Q: A methionine sits in a loop of the target, a YcfA family protein from Bacteroidales, facing two leucines of a nanobody. How does this binder meet the rest of the site?

Target: MYNRSNITTFAVLKLNKRSMKVVKVSKIIHDLEKAGWRMDRMRGSHREYVHPTKKGTVTVNGKKSDDVCGFLLKSIERQSGMKF

Starting nanobody, numbered sequentially: EVQLLESGGGLVQPGGSLRLSCAASGRTDSILAMGWFRQAPGKGREFVATILLFNGNTYYGDSVKGRFTISRDNSKNTAYLQMNSLRAEDTAVYYCAALDINGVILRRSEYYAYWGQGTQVTVSS

Here is the predicted structure of the unmutated complex.
């Protein structure tokens, strides 16, 4: 009898390796602000955030209605130390 | 290198339906999403819809939400756009597009690496 636990784990791991994470810009901004980040500068659709006790900046590209993925999302997560 | 072949455009009356197809060939394992943009005369390209190929999640432009449905058939490397309740303002050239690993904003045409030739959709009484 085939083990359902092994089949489920294998299928989930395969799908996760191919999964693409997408997050709306408005959610990113909301979560950053809740964590204490404040917008320091805005140039077009580029928002730069600073934090009173953390070094560096977080750059968020796109309009609030945009859906962000890929290297842009990874960069925001690295700069903020947050997951979205 | 990915090629996108579109079909399904045409002339239809207001309230009618059309189904667009977009078949991908070549290095299809490099594409992460497929979608449509449209361009009416004298206007820029407008985001219509995109589907993520691996999980099936869908994203729609505000003007088409509730009337258009994007779907996929991974066995044929093909995406479909079902367009219902068509209106005169839906008249445009519809372009299939594919997003690769370098695409970072789903709703913006400049992040799509591969493009079909376009198909005309005309909604006219």
């Amino acid at each position: 009898m085939y083990n359902r636990s092994n089949i489920t784990t294998f299928a989930v791991l395969k799908l996760n390796k191919r999964s693409m994470k997408v997050v709306k810009v408005s959610k990113i901004i909301h979560d950053l602000e809740k964590a204490g980040w404040r917008m320091d500068r805005m140039r077009g659709s580029h928002r730069e955030y600073v934090h009173p006790t953390k070094k560096g900046t977080v750059t968020v590209n796109g309009k609030k209605s945009d859906d962000v993925c890929g290297f842009l999302l990874k960069s925001i997560e690295r700069q903020s130390g947050m997951k979205f | 290198e990915v090629q996108l072949l579109e079909s399904g455009g045409g002339l239809v009356q207001p309230g009618g339906s059309l189904r667009l197809s977009c078949a991908a060939s070549g290095r299809t394992d490099s594409i992460l999403a497929m979608g449509w943009f449209r361009q009416a005369p004298g206007k820029g390209r407008e985001f219509v819809a995109t589907i993520l190929l691996f999980n099936g999640n869908t994203y729609y432009g505000d003007s088409v939400k509730g009337r258009f449905t994007i779907s996929r058939d991974n066995s044929k490397n093909t995406a479909y756009l079902q367009m219902n309740s068509l209106r005169a303002e839906d008249t445009a050239v519809y372009y299939c597009a594919a997003l690769d690993i370098n695409g970072v904003i789903l709703r913006r045409s400049e992040y799509y690496a591969y493009w079909g030739q376009g198909t005309q959709v005309t909604v006219s009484s």

A: All structures and binding changes here are computed from modelled interfaces, not measured. The binder's Leu32 and Leu52 touch that methionine, Met20, while CDR3 runs along the target's loop from Ser65 to Cys69. Each mutant is compared with the reference, the best design so far.

Q: Rate p.Arg108Lys: helps, hurts, or neutral?

A: Hurts, by prediction. The binder's Arg108 forms a salt bridge with the target's Asp66, whereas lysine only grazes Asp66 and Ser45. The charge survives, so arginine's reach probably matters.

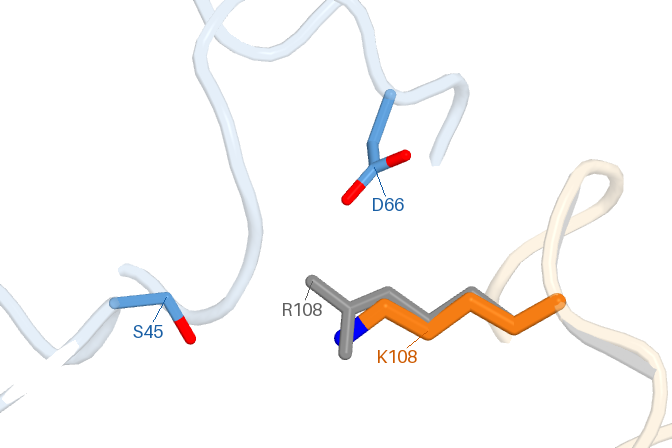
p.Arg108Lys near the target's Ser45 and Asp66, with the old side chain gray, the new orange and target residues blue. In every panel, a dashed line is a polar contact in that particular model; only those that persist from model to model count as bonds in the text.

Q: Is p.Phe54Ala + p.Ile105Glu expected to keep, gain or lose binding?

A: Likely to lose a great deal. Phe54 rests against the target's Arg18, and Ile105 against Asp66 and Leu72, but the mutant has no reliable placement. Glutamate may repel Asp66, though either mutation could be responsible.

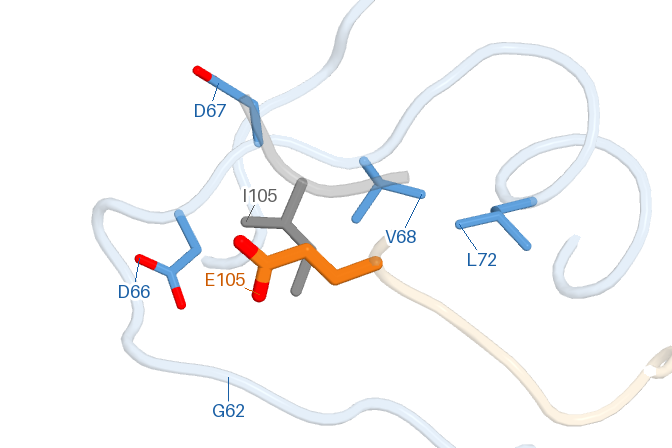
p.Ile105Glu beside the target's Asp66, Asp67 and Leu72.

Q: What's the binding verdict on p.Phe54Val + p.Leu106Phe?

A: Unfavorable: much weaker predicted binding. Position 54 trades the target's Arg18 for Met20. Phe106 still touches the target's Val22 and Asp67 but lacks leucine's backbone hydrogen bond to Asp67, and the binder's Tyr59 loses Asp67 too. The ring may crowd this spot, but neither mutation is isolated.

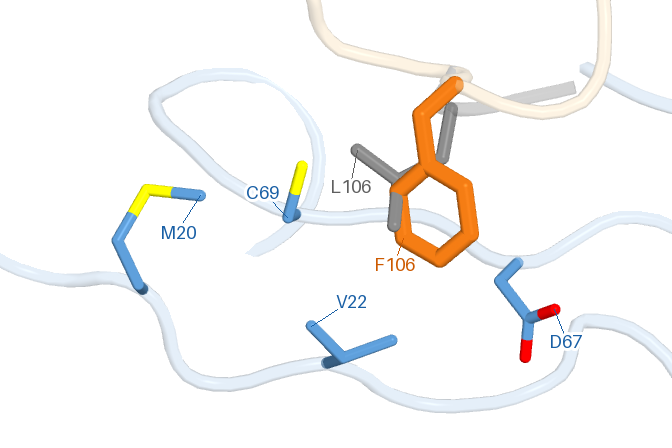
p.Leu106Phe with the target's Val22 and Asp67.

Q: Briefly: p.Tyr59Arg and binding?

A: Predicted to impair it severely. Tyr59 lies against the target's Val22 and Asp67, and with arginine no dependable pose emerges. A flat ring apparently serves better here than a flexible, charged chain.

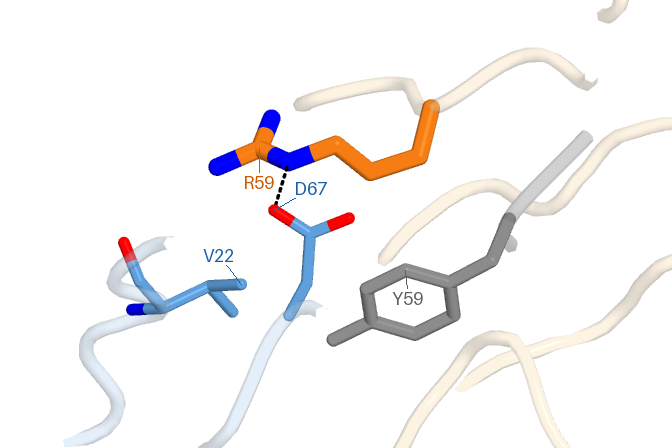
p.Tyr59Arg with the target's Val22 and Asp67.

Q: Does p.Arg107Ile improve binding?

A: No, modelled binding is far worse. Despite the target's positive Lys24 nearby, Arg107 makes a salt bridge to Asp67 and a hydrogen bond to the Ser65 backbone. Isoleucine's side chain can do neither, which may explain why the mutant's placement is uncertain.

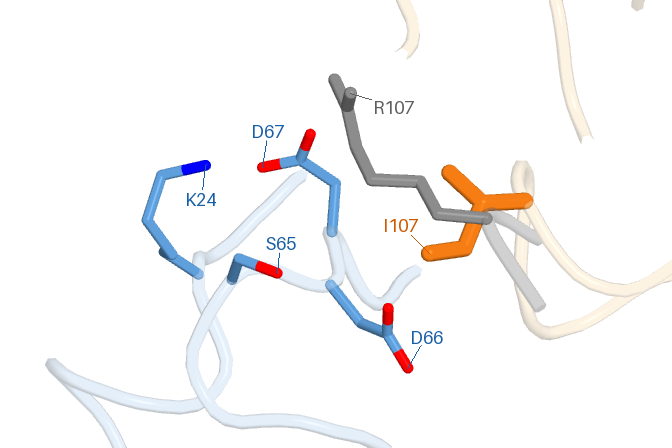
p.Arg107Ile near the target's Lys24, Ser65 and Asp67.

Q: Does p.Ile105Asn improve complementarity at the interface?

A: Yes, predicted binding improves. Asparagine gives up isoleucine's contact with the target's Leu72 but hydrogen-bonds to Asp66, which the binder's Arg107 now also touches. A neutral donor seems to suit that carboxylate. This mutant becomes the reference.

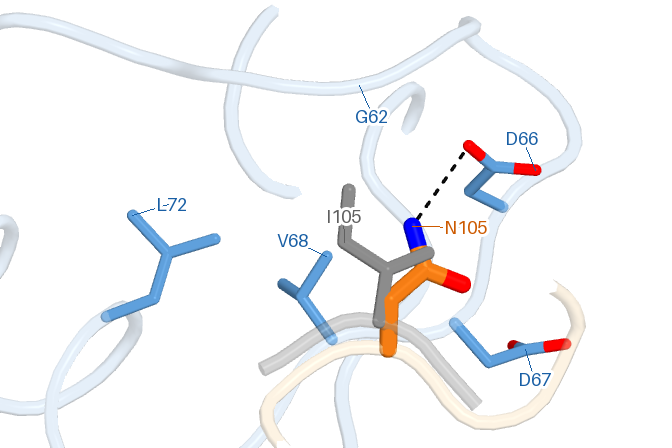
p.Ile105Asn beside the target's Asp66 and Leu72.

Q: Rate p.Leu99Met: helps, hurts, or neutral?

A: Neutral in the model. Leu99 only brushes the target's Met20 and Cys69, while methionine settles against Met20. The reference's contacts from binder Asp29 and Phe54 to target Lys17 disappear, perhaps offsetting that. The reference stays.

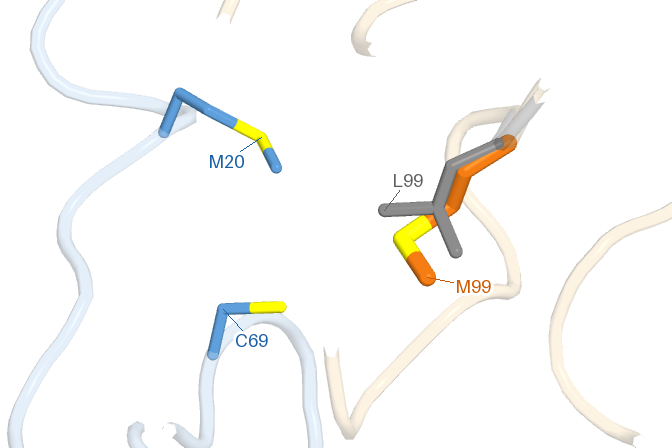
p.Leu99Met near the target's Met20 and Cys69.

Q: Should p.Asn102Asp keep, gain or lose binding?

A: Likely to lose it heavily, with no trustworthy pose. Asn102 hardly reaches the target's Phe71, so its contacts don't explain the drop. Added negative charge is one possible cause.

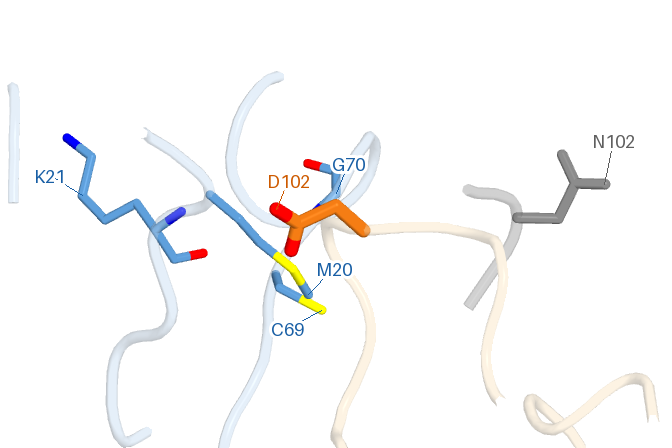
p.Asn102Asp near the target's Met20, Cys69 and Gly70.

Q: What's the verdict on p.Asp100Leu?

A: Unfavorable: far weaker computed binding. Asp100 has no consistent target contact, yet the mutant cannot be placed with confidence. The aspartate may help shape CDR3, though the contacts can't show that.

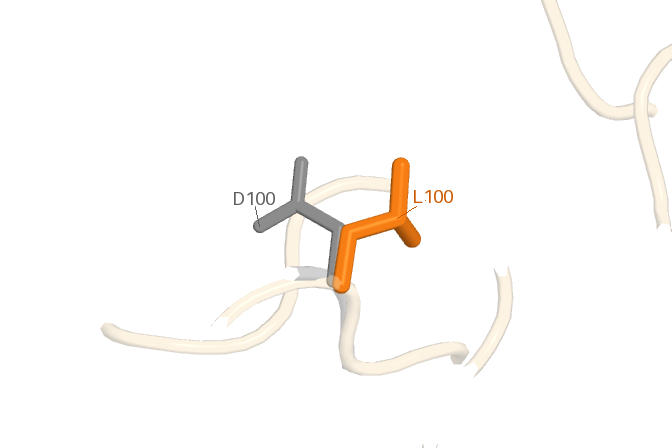
p.Asp100Leu, with no target residue close enough to draw.

Q: Briefly: p.Phe54Tyr + p.Asp100Leu and binding?

A: Expected to impair it greatly. Phe54 leans on the target's Lys17 and Arg18 in the reference, but this mutant has no settled pose. Since p.Asp100Leu does that alone, we learn little about tyrosine.

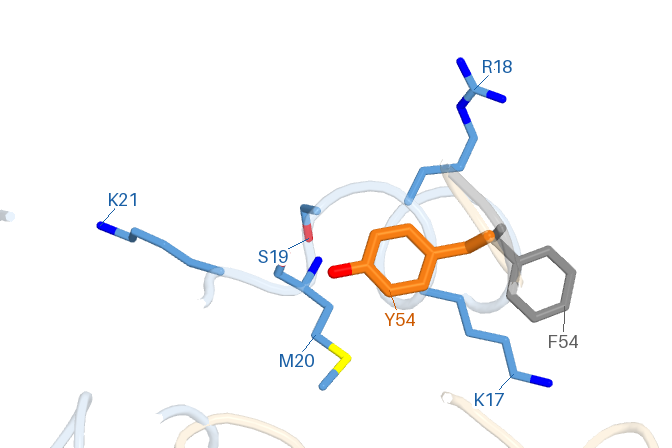
p.Phe54Tyr beside the target's Lys17, Arg18 and Ser19.

Q: Does p.Asp29Phe + p.Phe54Tyr improve binding?

A: No, the prediction is much worse. Asp29, in CDR1, has a backbone hydrogen bond with the target's Lys17, which Phe54 also touches. No reliable pose remains, and the two mutations' effects can't be separated.

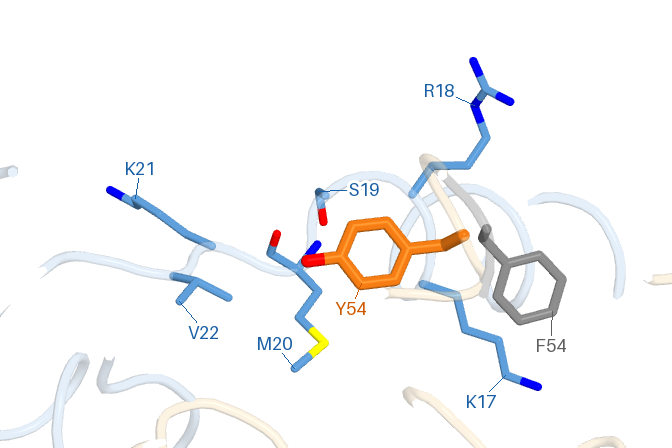
p.Phe54Tyr along the target's stretch from Lys17 to Val22.

Q: Does p.Val104Gly improve complementarity?

A: No, predicted binding is about unchanged. Glycine keeps the backbone hydrogen bond to the target's Cys69 but loses valine's packing on Phe71 and Leu72. The binder shifts: its Tyr111 covers those two, Asn102 bonds to Phe71 backbone to backbone, and Asp29 releases Lys17. These exchanges plausibly balance out, and the reference keeps valine.

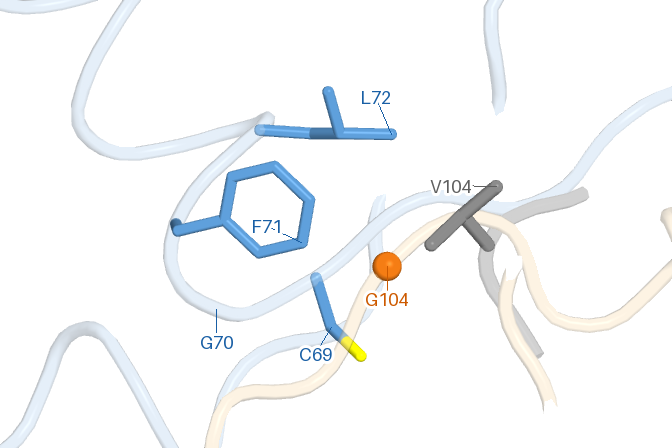
p.Val104Gly with the target's Cys69, Phe71 and Leu72.

Q: Rate p.Ile101Asp + p.Asn102Asp: helps, hurts, or neutral?

A: Hurts badly in the model, leaving the placement uncertain. Ile101 has no lasting target contact, and Asn102 just skims the target's Phe71. Because p.Asn102Asp alone is already very damaging, Asp101 can't be judged.

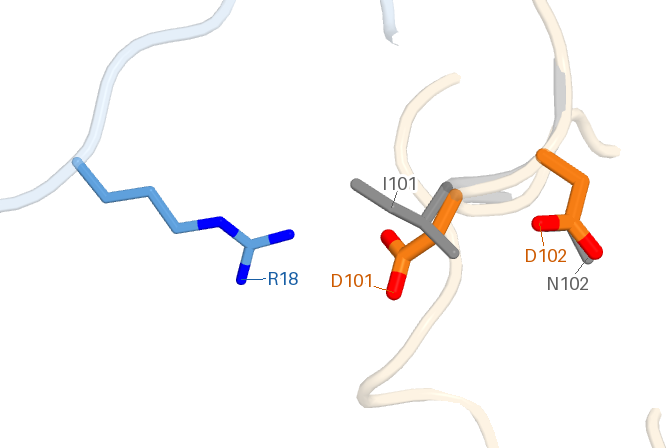
p.Ile101Asp + p.Asn102Asp with the target's Arg18.

Q: Is p.Asp29Arg + p.Leu106His expected to keep, gain or lose binding?

A: Likely to lose much of it, with no convincing pose. Arginine puts positive charge near the target's Lys17, where Asp29 bonds, and polar histidine replaces the leucine against the target's Val22 and Asp67. Either could be the cause.

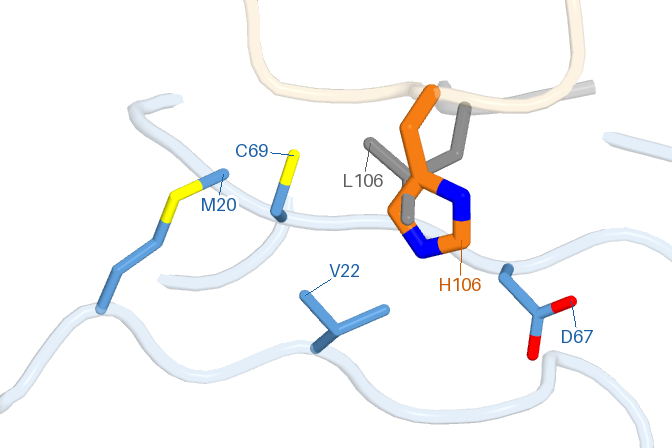
p.Leu106His near the target's Met20, Val22 and Asp67.

Q: What's the binding verdict on p.Leu52Phe?

A: Unfavorable: far weaker predicted binding. Phenylalanine touches the target's Met20 and Val22, as leucine does, but the binder moves, its Tyr59 leaving Asp67 and its Asp29 leaving Lys17. The ring is probably too bulky.

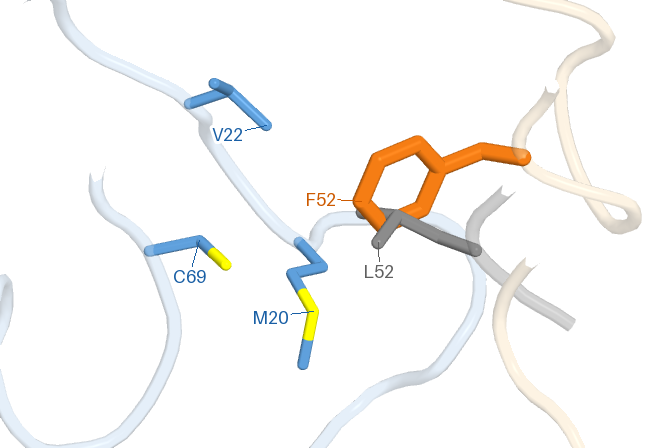
p.Leu52Phe against the target's Met20 and Val22.

Q: Briefly: p.Phe54Gln + p.Leu99Met and binding?

A: Predicted to improve it. Position 54 moves from the target's Lys17 and Arg18 to Ser19, Met99 packs against Met20, and the binder's Asp29 and Leu32 let go of Lys17. Glutamine may suit this polar stretch. As p.Leu99Met alone is neutral, the gain appears to need Gln54, but whether it also needs Met99 is untested. This becomes the reference.

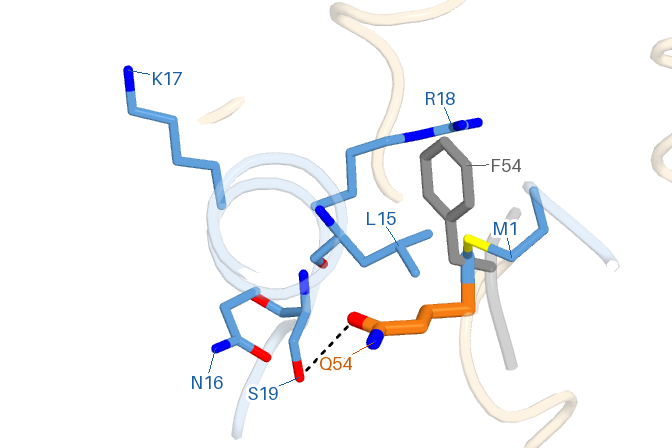
p.Phe54Gln near the target's Lys17, Arg18 and Ser19.

Q: Which design comes out best?

A: The one carrying p.Phe54Gln + p.Leu99Met + p.Ile105Asn. It has a confidently modelled interface and is predicted to bind far better than the start.

Its sequence: EVQLLESGGGLVQPGGSLRLSCAASGRTDSILAMGWFRQAPGKGREFVATILLQNGNTYYGDSVKGRFTISRDNSKNTAYLQMNSLRAEDTAVYYCAAMDINGVNLRRSEYYAYWGQGTQVTVSS

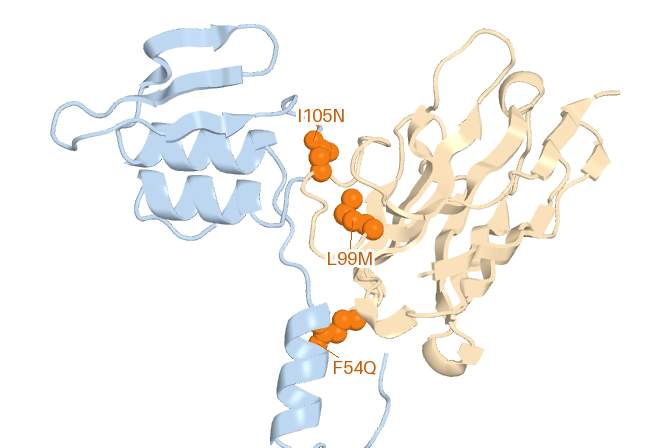
The final complex, target pale blue and binder pale orange, with the changed side chains as orange spheres.

Q: What does this target want from a binder?

A: At the target's acidic Asp66 and Asp67, the predictions favor a neutral hydrogen-bond donor at binder position 105 and arginine at 107. Arginine also beats lysine at 108, although its salt bridge isn't among the final contacts. The backbones of binder residues 104 and 106 pair with the target's Cys69 and Asp67, and the side chain at 104 seems dispensable.

Around the target's Met20 and Val22, they favor nonpolar chains of moderate size, the binder's Leu32, Leu52, Leu106 and either leucine or methionine at 99, with Tyr59's ring alongside. Gln54, paired with Met99, does well beside the target's Ser19.

They disfavor phenylalanine at binder position 52, arginine at 59 and isoleucine at 107. They also disfavor leucine at 100 and aspartate at 102, so a residue with little target contact isn't necessarily free to change.